The target is a phosphopantetheine-binding protein from Paenibacillaceae.

Target sequence: MTIHDKISEIVAMVFRIDPENVKKMSGDELLSTIGMDSINCMEIVVNIEEEFSVTFNDEELLLDNLNTLNKLAQIVEQKTSEHTMS

Starting nanobody, numbered sequentially along the chain: EVQLVESGGGLVQPGGSLRLSCAASGYTGSPDDTGWYRQAPGKGREFVAAIYIDTPNRYADSVKGRFTISRDNSKNTVYLQMNSLRAEDTAVYYCAAVKRVYNMRVYWGQGTQVTVSS

Predicted starting complex, target first:
């Protein structure tokens, strides 16, 4: 299962919608269209950190950096291809 | 600069109650959105409850009916009323707050310990 697929499942779980509806979204579509707000965005981040054993830094914890599937996946891809403690 | 300070944690018996406070400073007025999260030993941080400026409050399924989030804007403080506490509610509880005009930056508190044990 790809990073993007796992992120889509996390997003679907947080928003309590069908994972297939999230997987159909363009990766650049704003997650606000399915109900992202500042708090459930942090819920998504917390679940991603646990799933991939990564930690988001303060600069990444801005809603504009987290508001599409592609942006979330890019952060995770960078962190999982590097040591999270570097 | 924004600061959040949690308080109200402590040791309580199962079935008991605690009220947590999240006091915010450095905002002009109250935060727009505030959430409570908790972290049990050896686990990741999980969502508990959220209060929003413009939508209904939200709760994790494990706390619905037992916890109530509220705010007092005159004190810049958000509360989490925890009733019918259970051993599995034992965790460090953190608040997180957003003022939407601050580039949607999320601020965290230092955490307050809640221990539910007989």
């Amino acid at each position: 299962m790809t990073i993007h697929d796992k992120i889509s499942e996390i997003v679907a779980m947080v928003f309590r919608i069908d994972p297939e509806n999230v997987k159909k979204m363009s990766g650049d579509e704003l997650l606000s269209t399915i109900g992202m707000d500042s708090i459930n965005c942090m819920e998504i981040v917390v679940n991603i950190e646990e799933e991939f054993s990564v930690t988001f830094n303060d600069e990444e914890l801005l809603l504009d950096n987290l508001n599409t599937l592609n942006k979330l996946a890019q952060i995770v891809e960078q962190k999982t291809s590097e040591h999270t403690m570097s | 600069e924004v600061q959040l300070v949690e308080s109200g944690g402590g040791l309580v018996q199962p079935g008991g109650s605690l009220r947590l406070s999240c006091a915010a400073s450095g905002y002009t007025g109250s935060p727009d959105d505030t959430g409570w999260y908790r972290q049990a030993p050896g686990k990741g941080r999980e969502f508990v409850a959220a209060i929003y400026i413009d939508t209904p409050n939200r709760y994790a399924d494990s706390v619905k009916g037992r916890f109530t989030i509220s705010r007092d804007n005159s004190k810049n403080t958000v509360y989490l009323q925890m009733n019918s506490l259970r051993a599995e509610d034992t965790a460090v509880y953190y608040c997180a707050a957003v003022k939407r005009v601050y580039n949607m930056r999320v601020y965290w508190g230092q955490g307050t310990q809640v221990t539910v044990s007989s």

All structures and binding effects described here were predicted by computation, not measured.

## Mutant 1: CDR1 and CDR2

The starting nanobody was the first baseline. Mutating T to L at position 34, G to R at position 35 and Y to N at position 52 reduced predicted binding. Neither design could be placed reliably on the target, so no contacts could explain the difference. The mutations were dropped.

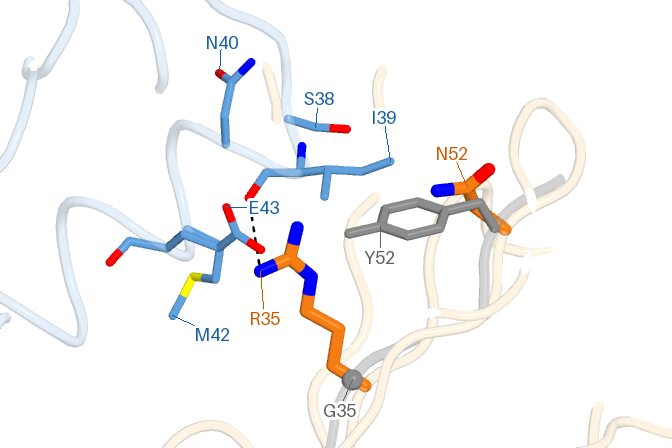
Y52N and G35R near target S38, I39, N40, M42 and E43, with the old binder laid onto the new pose (old side chains gray, new ones orange, target residues blue). These views use one predicted model apiece and draw its polar contacts as dashes; the discussion ignores those that don't recur across predictions.

## Mutant 2: CDR2 and CDR3

With R to F at position 58, A to W at position 96 and M to N at position 104, computed binding went down. The binding mode remained uncertain, leaving no structural basis for blaming any one mutation. The baseline was unchanged.

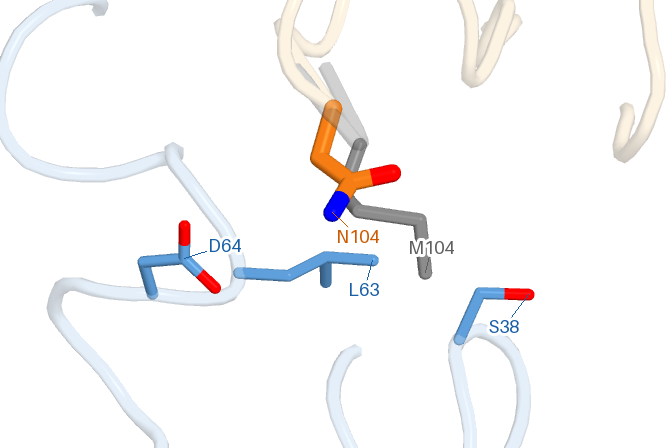
M104N with target S38, L63 and D64.

## Mutant 3: CDR1 and CDR3

The mutations T to H at position 34 and V to Q at position 98 had a negative predicted effect. Both introduced polar side chains, but without a trustworthy pose their surroundings were unknown. The starting sequence remained the baseline.

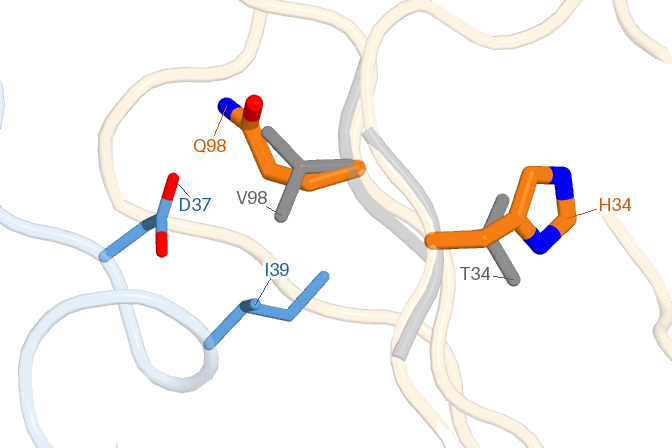
V98Q and T34H near target D37 and I39, with the old binder laid onto the new pose.

## Mutant 4: all three CDRs

This mutant combined P to T at position 31, Y to L at position 52 and V to F at position 106, and predicted affinity increased. A well-defined complex emerged. In CDR3, F106 nestled among target S38, C41, M42, L61, L62, L63 and L66, while its backbone formed a hydrogen bond with that of target L61. In CDR2, L52 rested against target I39. T31 in CDR1 made no consistent contact.

A large nonpolar ring suits such a leucine- and methionine-rich pocket, so F106 plausibly anchored the complex, although its effect was not separated from the other two. All three mutations entered the baseline.

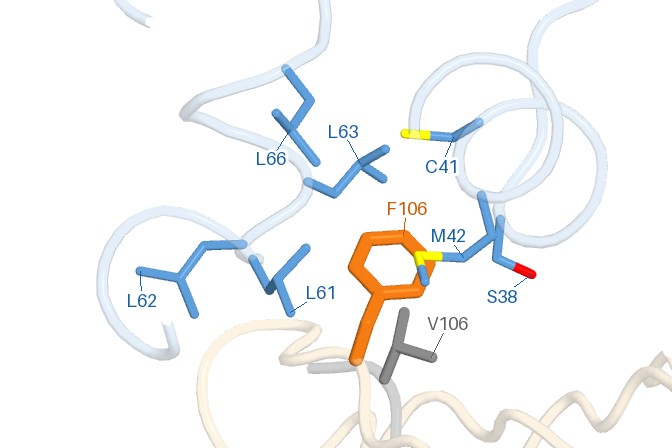
V106F with target S38, C41, M42, L61, L62, L63 and L66.

## Mutant 5: CDR2 and CDR3

After T to G at position 55, V to A at position 98 and M to T at position 104, the modelled interface improved. Position 55 did not engage the target with either residue, and A98 only grazed target S38, which valine had contacted more fully. T104 preserved both of methionine's interactions with target L63, the packing and a hydrogen bond between backbones.

The gain appeared next door, where the binder's N103 now lay against target L62 and D64 and hydrogen-bonded to the D64 backbone. Smaller side chains may have let CDR3 settle more closely. This mutant became the baseline.

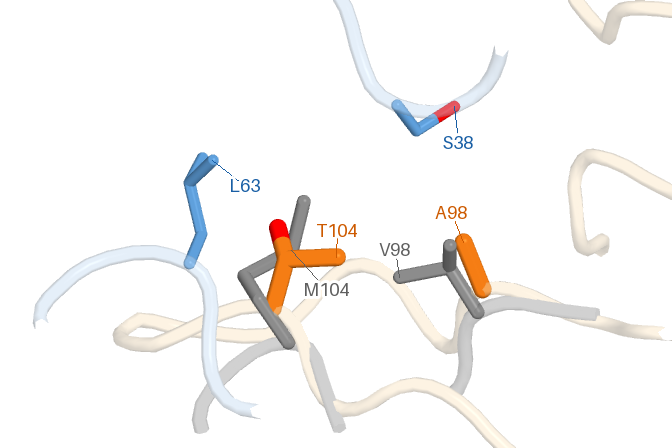
M104T and V98A with target S38 and L63.

## Mutant 6: CDR2 and CDR3

Changing L to I at position 52, R to T at position 100 and F to D at position 106 sharply reduced predicted binding. The complex was no longer well defined. In the baseline, L52 had touched target I39, R100 had no lasting contact, and F106 had filled the hydrophobic pocket. Aspartate was the likeliest cause, because burying a charge among leucines costs hydration with little in return. None of the mutations was kept.

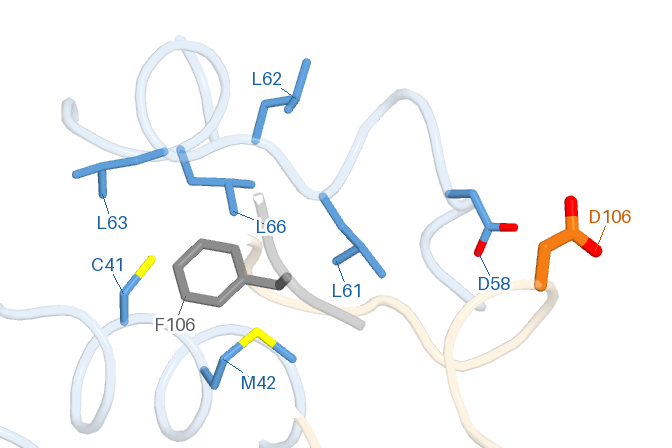
F106D with target C41, M42, D58, L61, L62, L63 and L66, the mutant laid onto the baseline's pose.

## Mutant 7: CDR2 and CDR3

The predicted effect of R to Y at position 58 and R to D at position 105 was strongly negative. No reliable pose remained. The binder's R58 had formed a salt bridge with target D37 and leaned on I39, while R105 had lain against target L62.

Tyrosine cannot form that salt bridge, and aspartate brought negative charge toward an already acidic target. Either change could have been responsible, and the baseline kept both arginines.

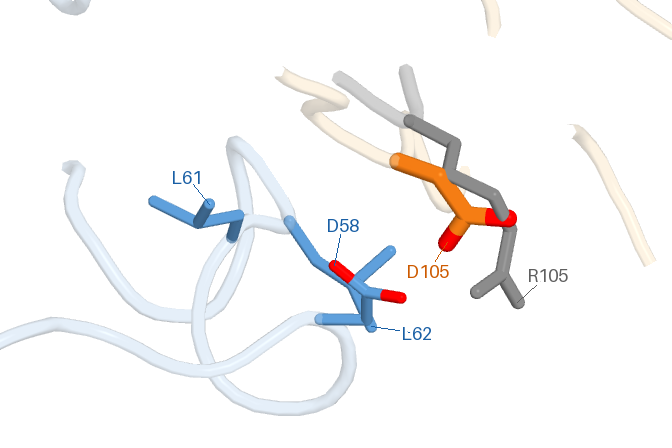
R105D with target D58, L61 and L62.

## Mutant 8: CDR3

With T to Y at position 104 and F to I at position 106, the modelled interface deteriorated. Y104 still touched target L63 but lost the backbone hydrogen bond. I106 kept its backbone bond to target L61, yet contacted only M42 and L61 of the pocket.

The binder's N103 also lost its contact with target L62 and its bond to the D64 backbone, while framework Y37 shifted from target V46 to E43. Hydrophobicity alone seemed insufficient at position 106, and the tyrosine may also have displaced the loop. The pair was discarded.

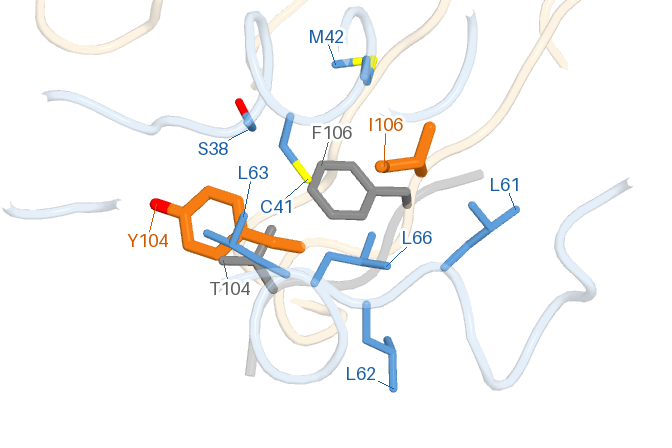
F106I and T104Y with target S38, C41, M42, L61, L62, L63 and L66.

## Mutant 9: CDR1 and CDR2

Computed binding went up with G to V at position 29 and I to V at position 53. Neither position had a persistent target contact before or after, so the contacts did not explain the gain. Replacing glycine restricts a backbone and might have steadied CDR1, but that was conjecture. Both valines were carried forward.

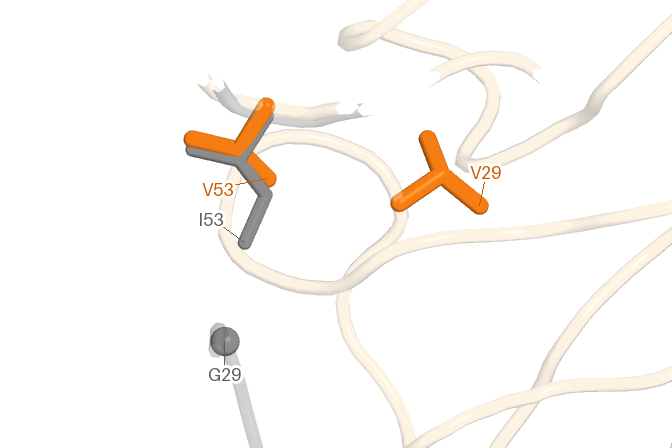
G29V and I53V, with the old binder laid onto the new pose and no target residue close enough to draw.

## Mutant 10: CDR3

Predicted affinity decreased steeply with N to I at position 103 and T to L at position 104. I103 retained contact with target L62 but lost D64. L104 preserved the packing and backbone bond with target L63 and also reached S38. Farther away, the salt bridge between framework R45 and target E49 disappeared.

The extra hydrophobic contact did not compensate. Isoleucine has no side-chain hydrogen-bond donor, which probably made it a poor neighbour for target D64. The baseline stood.

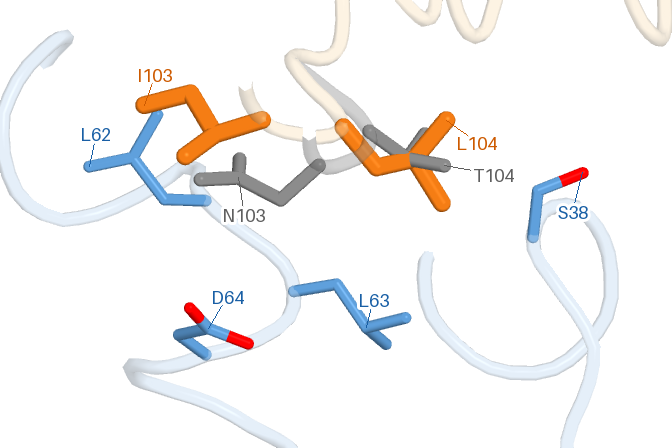
T104L and N103I with target S38, L62, L63 and D64.

## Mutant 11: CDR3

Mutating N to V at position 103, T to L at position 104 and F to L at position 106 drove computed binding far down. The binder could no longer be positioned with confidence. The original residues had together held the target stretch from L61 to D64 and the adjoining pocket. Losing both the polar asparagine and the aromatic ring probably weakened that hold too much, and the mutations were dropped.

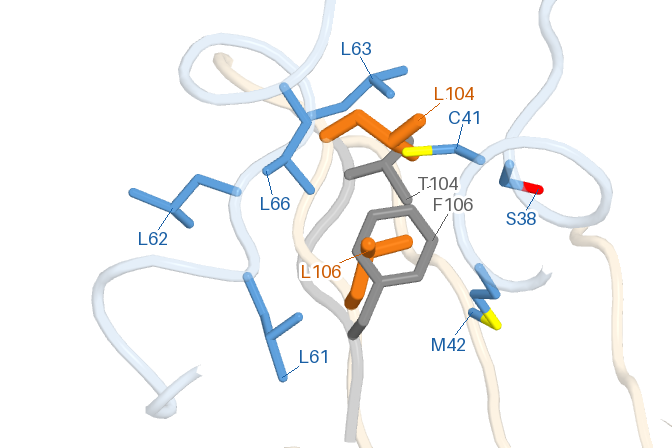
F106L and T104L with target S38, C41, M42, L61, L62, L63 and L66.

## Mutant 12: CDR1

The single mutation D to N at position 32 improved predicted binding. The gain belonged to this mutation alone, yet neither residue consistently touched the target. Asparagine keeps roughly the shape of aspartate without its charge, so weaker long-range repulsion from the acidic target was a possible explanation. N32 joined the baseline.

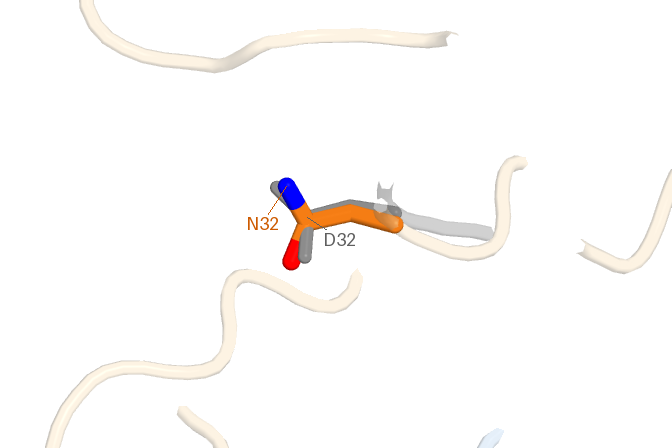
D32N, with no target residue close enough to draw.

## Mutant 13: CDR1 and CDR3

With T to H at position 34 and K to V at position 99, the predicted effect was positive. H34 only brushed target I39, as threonine had, and position 99 stayed out of contact. The binder's N103, however, switched its hydrogen bond from the backbone of target D64 to the side chain, suggesting an indirect adjustment of CDR3.

H34 had also appeared in mutant 3, with a different partner and background, a reminder that a combined result does not settle the value of each mutation. Both mutations entered the baseline.

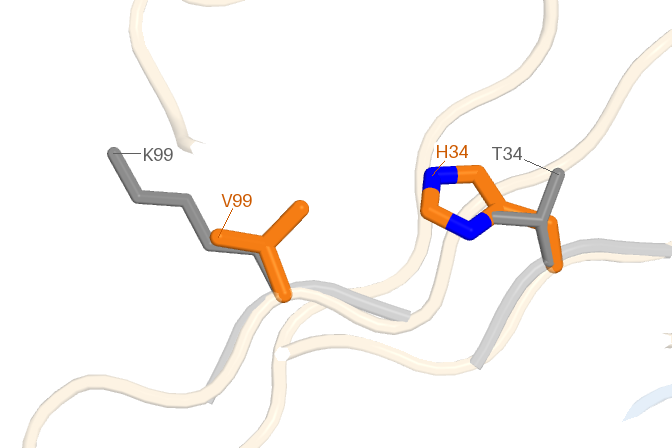
T34H and K99V, with no target residue close enough to draw.

## Mutant 14: CDR3

Replacing Y with G at position 102 left predicted binding essentially unchanged. Neither residue made a stable target contact, so the ring appeared dispensable. The hydrogen bond from the binder's N103 to target D64 was lost at no evident cost, suggesting that this bond alone was not decisive. The baseline retained Y102.

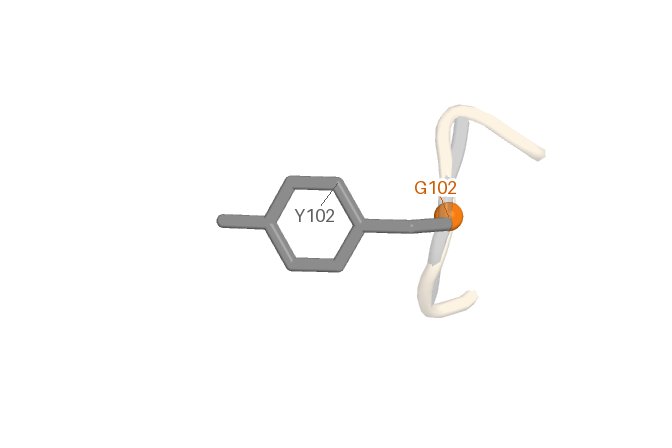
Y102G, with no target residue close enough to draw.

## Mutant 15: CDR1 and CDR3

The modelled interface deteriorated severely with D to Y at position 33 and R to D at position 105. No dependable pose was left. D33 had hydrogen-bonded to target S38 and touched I39, in a space that tyrosine may have crowded. R105 had lain against target L62 and hydrogen-bonded to the backbone of target D58.

As in mutant 7, aspartate at position 105 accompanied a large predicted loss, making it a likely contributor, though it was never tested alone. Neither mutation was kept.

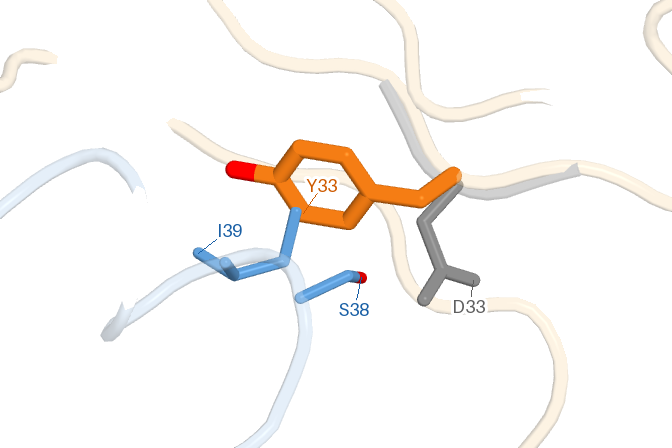
D33Y with target S38 and I39, the mutant laid onto the baseline's pose.

## Mutant 16: CDR2 and CDR3

Predicted affinity decreased with R to N at position 58, N to S at position 103 and F to L at position 106. N58 lost arginine's hold on target D37 and I39. S103 only skimmed target L62 and D64, without the hydrogen bond. L106 kept the backbone bond to target L61 but, like isoleucine earlier, reached only M42 and L61.

The framework contacts shifted too. Binder Y37 left target V46 for E43 and hydrogen-bonded to the I39 and E43 backbones, while R45 lost target E49 and F47 lost target I39. The smaller side chains apparently gave up more than the new bonds recovered, and the baseline stayed.

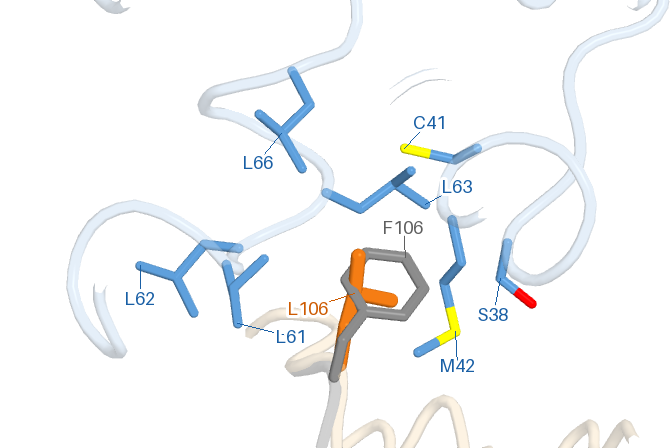
F106L with target S38, C41, M42, L61, L62, L63 and L66.

## The final design

Mutant 13 was the best design overall, carrying the mutations from mutants 4, 5, 9, 12 and 13. Its predicted binding was far better than that of the starting nanobody, and its interface was modelled with confidence.

Final sequence: EVQLVESGGGLVQPGGSLRLSCAASGYTVSTNDHGWYRQAPGKGREFVAAILVDGPNRYADSVKGRFTISRDNSKNTVYLQMNSLRAEDTAVYYCAAAVRVYNTRFYWGQGTQVTVSS

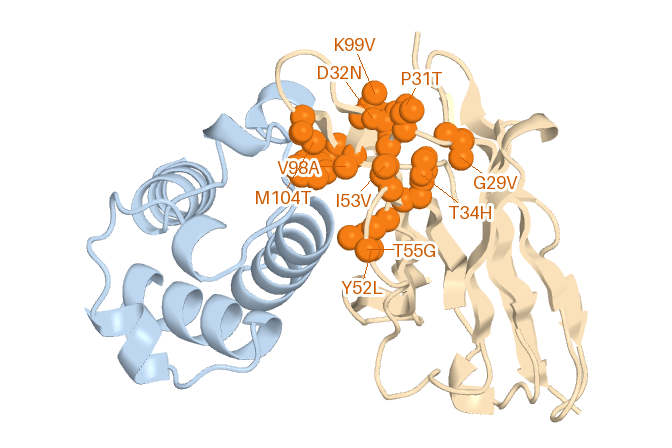
The whole final complex, with the target pale blue, the binder pale orange and side chains that differ from the start as orange spheres.

## What this target wants

The predictions favored phenylalanine at binder position 106, filling the pocket around target C41, M42, L61, L63 and L66. Beside it, they favored a compact threonine at 104 and a polar asparagine at 103, facing target L63 and D64. Backbone hydrogen bonds from positions 104 and 106 tied CDR3 to this stretch, and arginine at 105 contacted target L62 and the D58 backbone.

A second patch centred on target I39, surrounded by binder D33, F47, A50, L52 and R58, with D33 also bonding to target S38. Framework Y37 and W108 covered target M42 and V46. Salt bridges joined binder R58 to target D37, binder R45 to target E49, and binder D61 to target R16. These framework residues were never varied, so their roles rested on the modelled contacts alone.

The predictions disfavored designs with aliphatic or acidic residues at 106, aspartate at 105, tyrosine or leucine at 104, tyrosine at 33, or replacements for N103 and R58, although all were tested in combinations. They favored preserving the aromatic anchor and its polar neighbours while tuning loop positions outside the interface, as with the removal of a negative charge at position 32.